Researcher: Which surface does this nanobody cover on its target, the glyoxalase/bleomycin resistance protein/dioxygenase from Coraliomargarita akajimensis?

Target: MVPSRDVAETTAFFTEILKFKVILNSADYCIVGHGEFEIHIQTAEATVGQMSFYMEVDDLDQVWSLIQEVKTDLKLRPPFEQAYGMREIHLQVPATKALLFIGQAC

Starting nanobody: EVQLVESGGGLVRAGGSLRLSCAASLRDPSLVIPSMGWFRQDPGKEREFVAAINWSSGSTSYPDSVKGRFTISKDNARNAVYLQMNNLKPEDTAVYYCAVRVRLSGRRMGQDYWGQGTQVTVSS

Modeller: It covers several strands and nearby loops. Its CDR3 loop pairs with the target's backbone from Ser52 to Glu56, while framework and CDR2 residues meet the target loop around Tyr84. Numbering is sequential along each chain, not by an antibody scheme. Every structure and outcome here is computed, with no assay behind it. Each variant is compared with the parent, the best design so far.

Researcher: What happens with glycine in place of the binder's Arg108, in CDR3?

Modeller: It is predicted to bind far worse. Arg108 forms salt bridges with target Glu36 and Asp58 and hydrogen bonds with the Glu56 backbone. The variant has no reliable placement, plausibly because glycine removes the charge and loosens the loop.

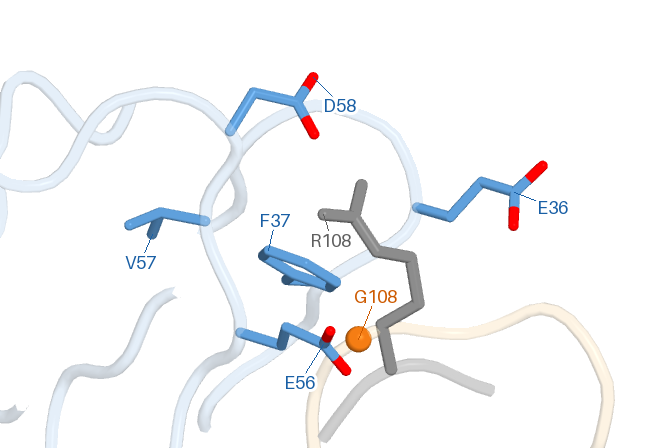
Glycine in place of Arg108 near target Glu36, Glu56 and Asp58, with the old side chain gray, the new residue orange and target residues blue. These views use one predicted model apiece and draw its polar contacts as dashes; the text counts only contacts that most of the models share.

Researcher: And tyrosine in place of Arg101, also in CDR3?

Modeller: Predicted binding is far worse. Arg101 lies against target Tyr54, where a rigid ring may fit less readily than a flexible chain, but the new contacts are too uncertain to tell.

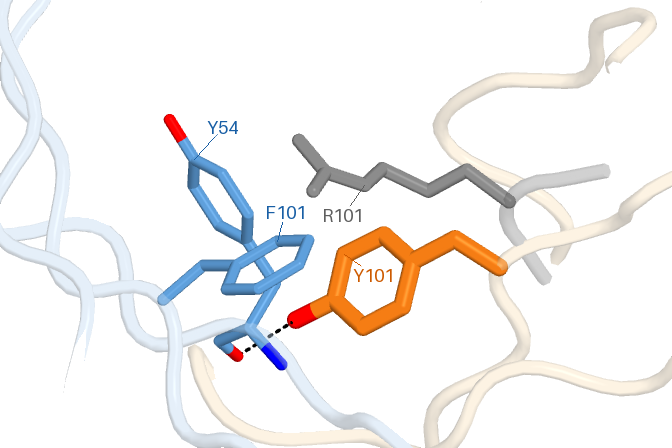
Tyrosine in place of Arg101, with target Tyr54 and Phe101.

Researcher: What about glycine in place of Pro34 in CDR1, with lysines in place of Arg101 and Arg107?

Modeller: This is predicted to bind much worse. Besides Arg101's packing, the parent has only faint contacts here, from Pro34 to target Tyr54 and Arg107 to target Glu36. The variant's position is unresolved, and no single replacement can be blamed.

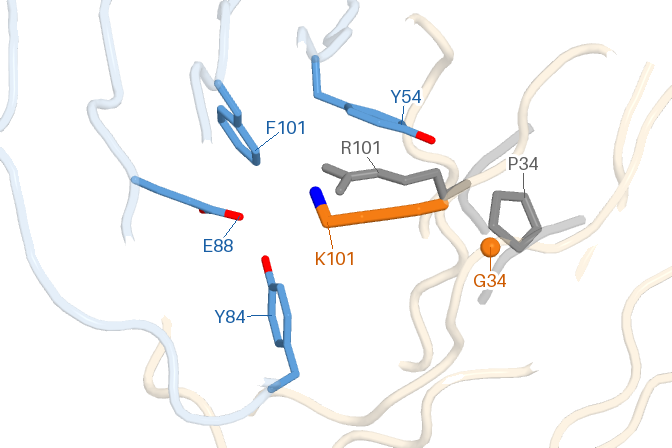
Lysine in place of Arg101 and glycine in place of Pro34, with target Tyr54, Tyr84 and Glu88.

Researcher: Tryptophan in place of Ser61 in CDR2, tyrosine in place of Arg108 and phenylalanine in place of Met109?

Modeller: Together they are predicted to bind far worse. In the parent, Ser61 meets target Tyr84, and Met109 rests against target Phe37, Ile39 and Met55. No dependable complex emerges; added bulk or the loss of Arg108's salt bridges could be responsible.

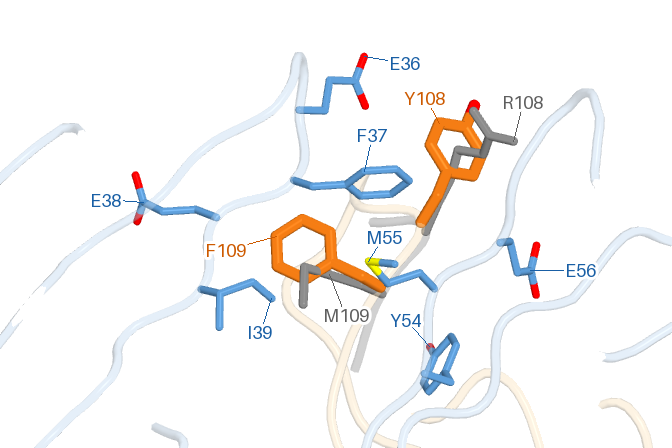
Tyrosine in place of Arg108 and phenylalanine in place of Met109, with target Glu36, Phe37 and Met55.

Researcher: Within CDR3, how about threonine in place of Val102, phenylalanine in place of Met109 and arginine in place of Gln111?

Modeller: That variant is predicted to bind better and becomes the parent. Where Val102 grazes target Tyr54, Thr102 makes a backbone hydrogen bond to it. Phe109 keeps the hydrophobic contacts with target Phe37 and Met55, though not Ile39, and Arg111 lies against target Met51 as glutamine does. The new bond may help, but the credit cannot be divided.

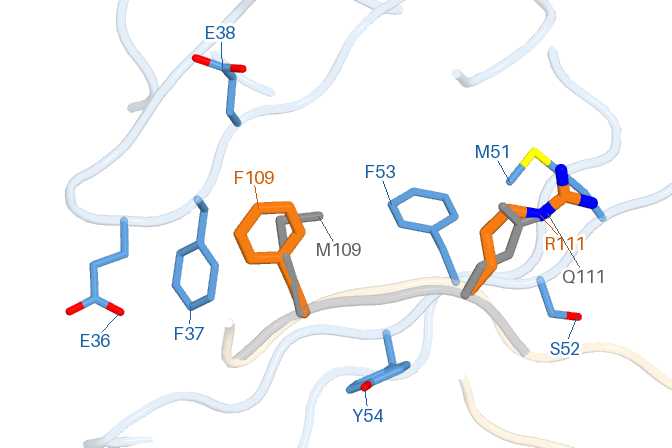
Phenylalanine in place of Met109 and arginine in place of Gln111, with target Phe37 and Met51.

Researcher: What does glutamine in place of Asp112 in CDR3 do?

Modeller: It is predicted to bind worse. Gln112 keeps the backbone bond and packing with target Ser52 and adds target Phe101. Elsewhere, binder Phe49 and Ser61 lose target Tyr84, while binder Ser35, Phe49 and Ala52 gain target Tyr84, Gln82 and Ala83 respectively. That rearrangement may outweigh the local gain.

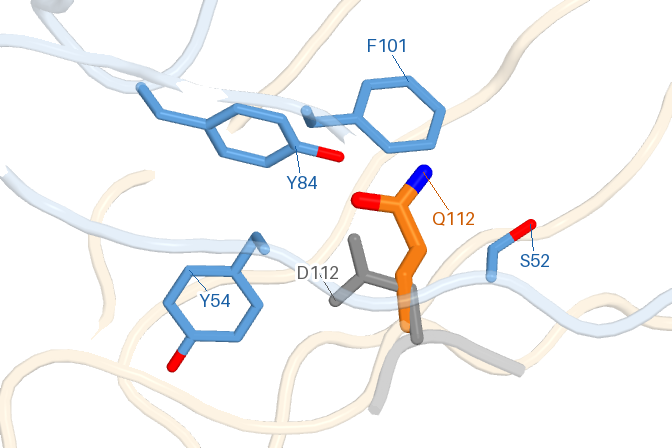
Glutamine in place of Asp112, with target Ser52, Tyr84 and Phe101.

Researcher: And that replacement with alanine in place of Pro34 and glutamine in place of Arg111?

Modeller: Again the prediction is worse binding. Gln112 adds target Phe101 as before, Ala34 still grazes target Tyr54, and binder Arg101 gains a salt bridge with target Glu88. Position 111 trades packing against target Met51 for glancing contacts, which may contribute.

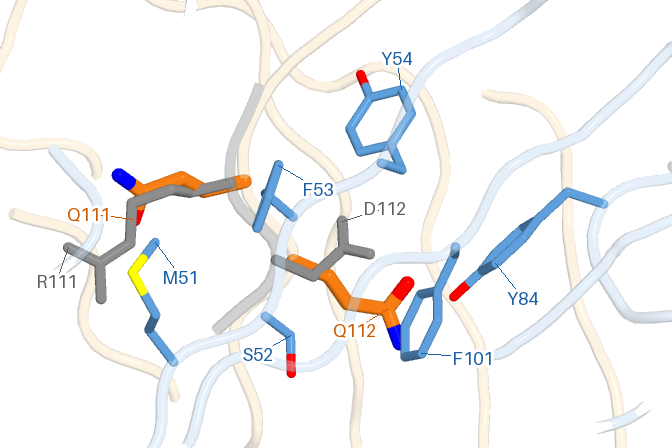
Glutamines in place of Asp112 and Arg111, with target Met51, Ser52 and Phe101.

Researcher: Serine in place of Pro34, alone?

Modeller: It is predicted to bind far worse, with no settled position on the target. Proline's faint contact with target Tyr54 doesn't explain that; its ring may instead hold CDR1 in shape.

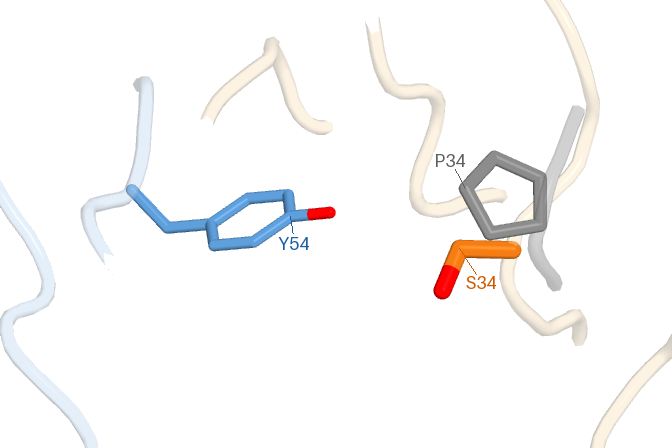
Serine in place of Pro34, with target Tyr54.

Researcher: What about isoleucine in place of Arg101, phenylalanine in place of Arg103 and methionine in place of Phe109?

Modeller: Much worse binding is predicted. Arg101 rests on target Tyr54, Arg103 brushes it, and Phe109 covers target Phe37 and Met55. The new contacts are uncertain. Since the starting design accommodates methionine, the lost arginines are likelier causes.

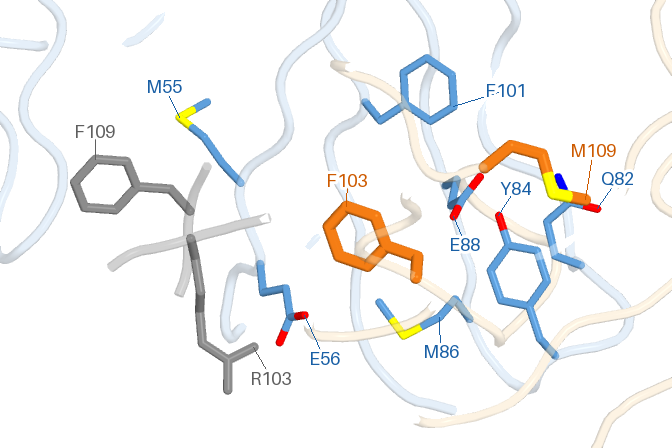
Methionine in place of Phe109 and phenylalanine in place of Arg103, overlaid on the parent's pose, with target Met55, Tyr84 and Glu88.

Researcher: Proline in place of Thr102, lysine in place of Arg108 and tyrosine in place of Arg111?

Modeller: This combination is predicted to bind far worse and cannot be placed reliably. The parent's residues engage target Tyr54, Glu56, Asp58 and Met51. Proline could distort the backbone, and lysine keeps arginine's charge without its geometry, but the effects are entangled.

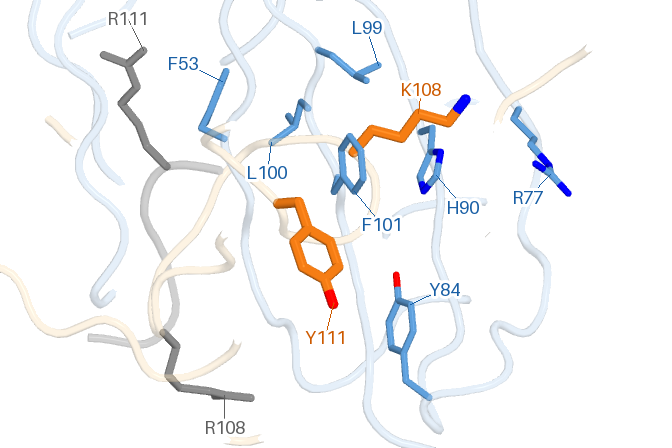
Lysine in place of Arg108 and tyrosine in place of Arg111, overlaid on the parent's pose, with target Phe53, Tyr84 and Phe101.

Researcher: How does leucine in place of Arg108 fare?

Modeller: Far worse in predicted binding, without a trustworthy complex. Leucine could in principle keep the backbone bond to target Glu56, but not the salt bridge to Asp58. As with glycine, losing the charge probably matters.

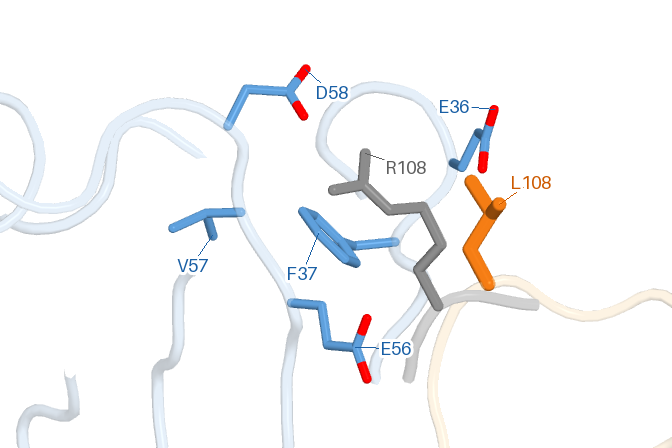
Leucine in place of Arg108, overlaid on the parent's pose, with target Glu56 and Asp58.

Researcher: And isoleucine in place of Gly110 in CDR3?

Modeller: It is predicted to bind much worse. Gly110 pairs backbone to backbone with target Tyr54. A branched side chain may obstruct that close approach, although the variant's geometry is uncertain.

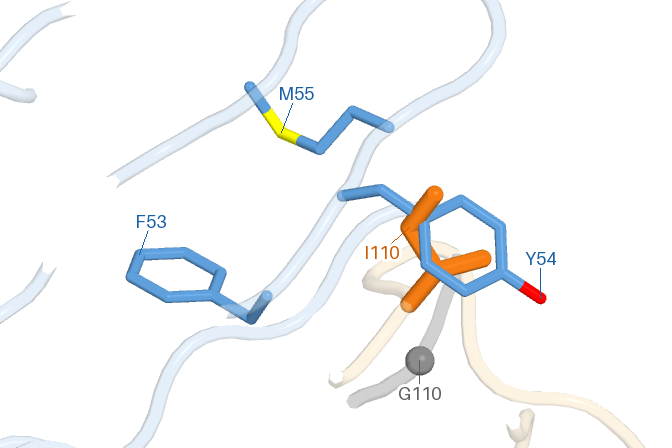
Isoleucine in place of Gly110, overlaid on the parent's pose, with target Phe53, Tyr54 and Met55.

Researcher: Tryptophan in place of Arg101, lysine in place of Arg108 and tyrosine in place of Gly110?

Modeller: The prediction is far worse binding, with no clear docking. Two large rings replace residues that contact target Tyr54, so crowding is plausible, and the salt bridge to target Asp58 may also suffer.

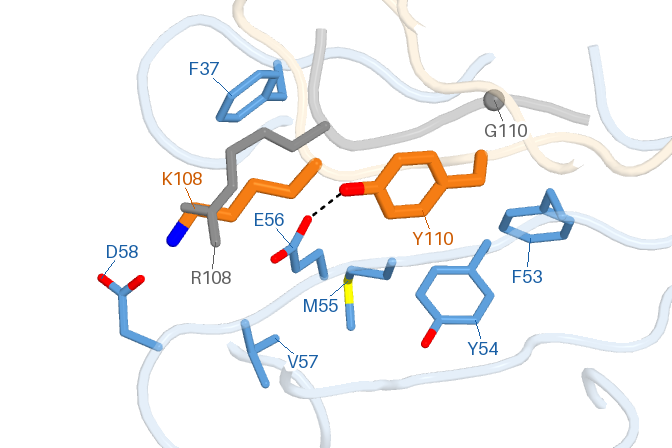
Lysine in place of Arg108 and tyrosine in place of Gly110, with target Tyr54, Glu56 and Asp58.

Researcher: What about tryptophan in place of Arg111?

Modeller: That is predicted to bind far worse, leaving the interface undefined. Arginine and glutamine can both lie against target Met51, which suggests that a flexible polar chain fits better than a broad ring.

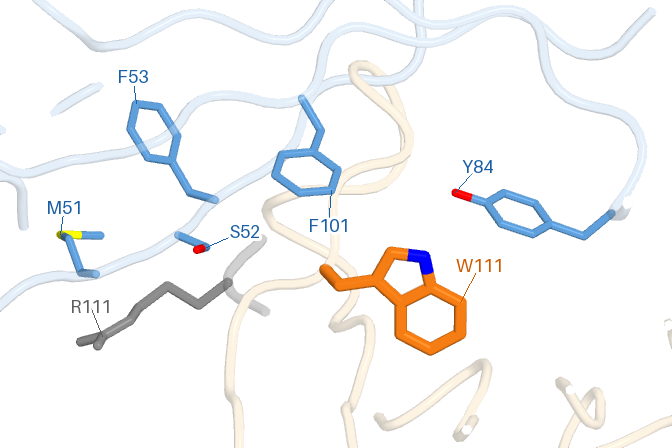
Tryptophan in place of Arg111, overlaid on the parent's pose, with target Met51, Ser52 and Phe53.

Researcher: Threonine in place of Asp112?

Modeller: Predicted binding is much worse, and the placement is unreliable. Asp112 sits against target Ser52 and bonds to its backbone. Threonine and glutamine both remove a negative charge, but the contacts don't show why that would matter.

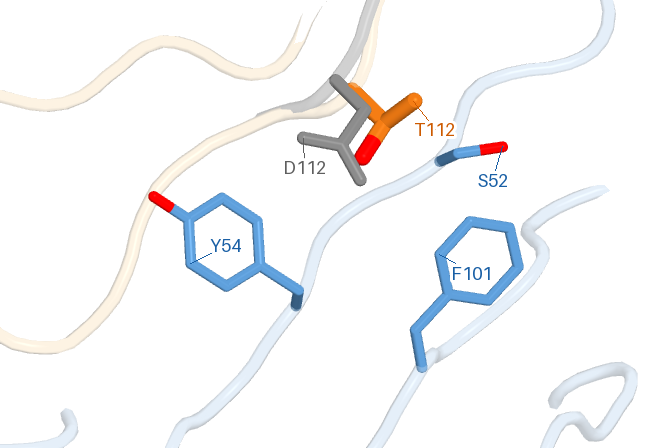
Threonine in place of Asp112, with target Ser52, Tyr54 and Phe101.

Researcher: Isoleucine in place of Arg101, lysine in place of Arg108 and tyrosine in place of Phe109?

Modeller: This variant is predicted to bind far worse. It changes the partners of target Tyr54, Asp58 and Phe37 at once, and yields no credible arrangement from which to separate the causes.

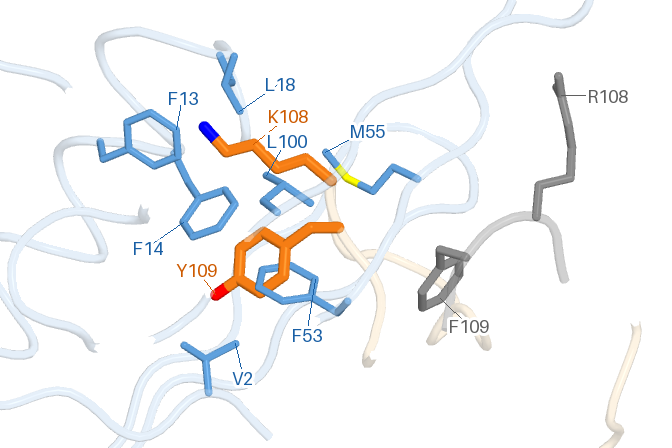
Lysine in place of Arg108 and tyrosine in place of Phe109, overlaid on the parent's pose, with target Phe13, Phe53 and Met55.

Researcher: And tyrosine in place of Phe109 by itself?

Modeller: It is predicted to bind better and becomes the parent. The ring still covers target Phe37 and Met55, and a hydrogen bond to the backbone of target Glu38 appears, presumably through the added hydroxyl. That points to the arginine replacements as the previous variant's problem.

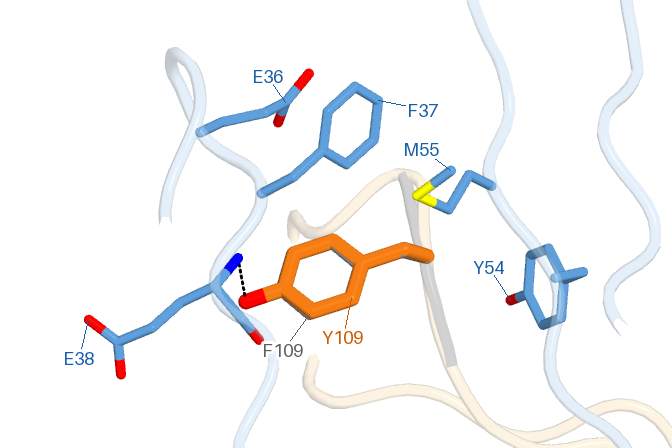
Tyrosine in place of Phe109, with target Phe37, Glu38 and Met55.

Researcher: Leucine in place of Thr102?

Modeller: Worse binding is predicted. The backbone hydrogen bond to target Tyr54 gives way to a faint contact, as with valine. Small, polar threonine may position the backbone better than either hydrophobic residue.

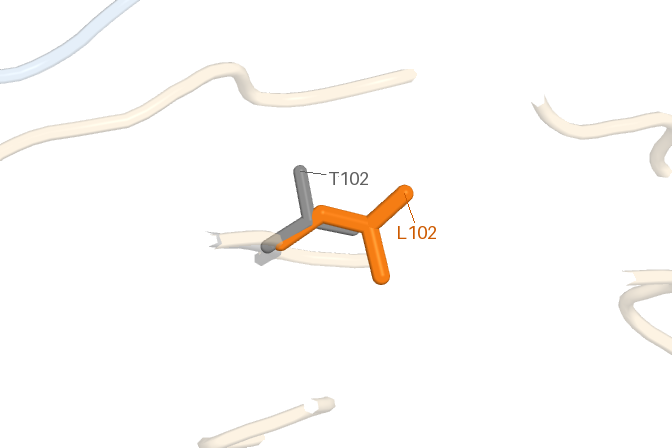
Leucine in place of Thr102, with no target residue near enough to draw.

Researcher: What about alanine in place of Tyr109, isoleucine in place of Gly110 and leucine in place of Asp112?

Modeller: It is predicted to bind far worse, with no convincing fit. Alanine removes the ring covering target Phe37 and Met55, while the other replacements alter residues paired with target Tyr54 and Ser52. The isoleucine, damaging alone, could suffice.

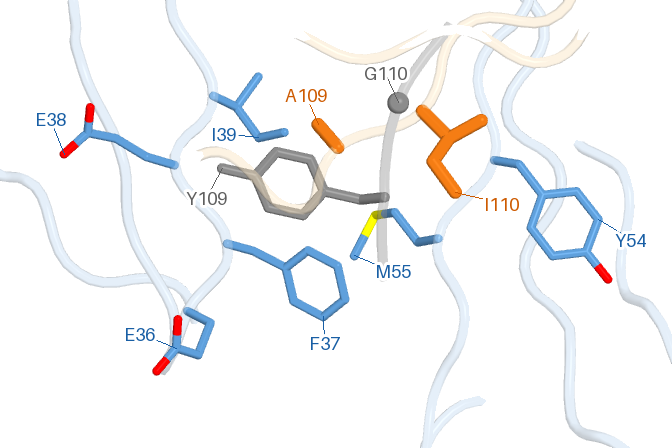
Alanine in place of Tyr109 and isoleucine in place of Gly110, with target Phe37, Tyr54 and Met55.

Researcher: Which design is best overall?

Modeller: The one with threonine in place of Val102, tyrosine in place of Met109 and arginine in place of Gln111. It is predicted to bind better than the start, with moderate confidence in the modelled interface.

Its sequence: EVQLVESGGGLVRAGGSLRLSCAASLRDPSLVIPSMGWFRQDPGKEREFVAAINWSSGSTSYPDSVKGRFTISKDNARNAVYLQMNNLKPEDTAVYYCAVRTRLSGRRYGRDYWGQGTQVTVSS

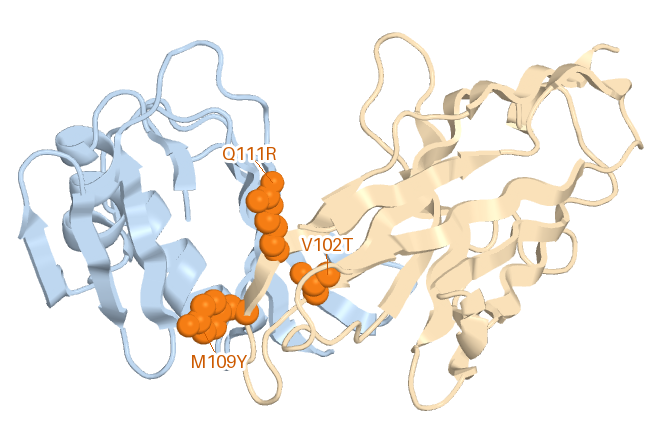
The whole final complex, target pale blue and binder pale orange, with side chains that differ from the start as orange spheres.

Researcher: So what does this target want from a binder?

Modeller: The predictions favor a CDR3 whose positions 108, 110 and 112 pair with the backbone of target Glu56, Tyr54 and Ser52. They favor arginine at 108 to meet target Asp58, glycine at 110 and aspartate at 112. Tyrosine at 109 combines hydrophobic packing with a hydrogen bond, the only gain isolated to one replacement. Binder Arg101 and Thr102 suit target Tyr54, flexible Arg111 suits target Met51, and Pro34 is best kept despite its slight contact.

Outside CDR3, binder Glu46 forms a salt bridge with target Arg77, Phe49 and Ser61 meet target Tyr84, and Trp114 meets target Ser52 and Phe101, though none is varied alone. The predictions argue against uncharged residues at 108 or 112, bulk at 110, leucine at 102, and aromatic rings at 101 or 111.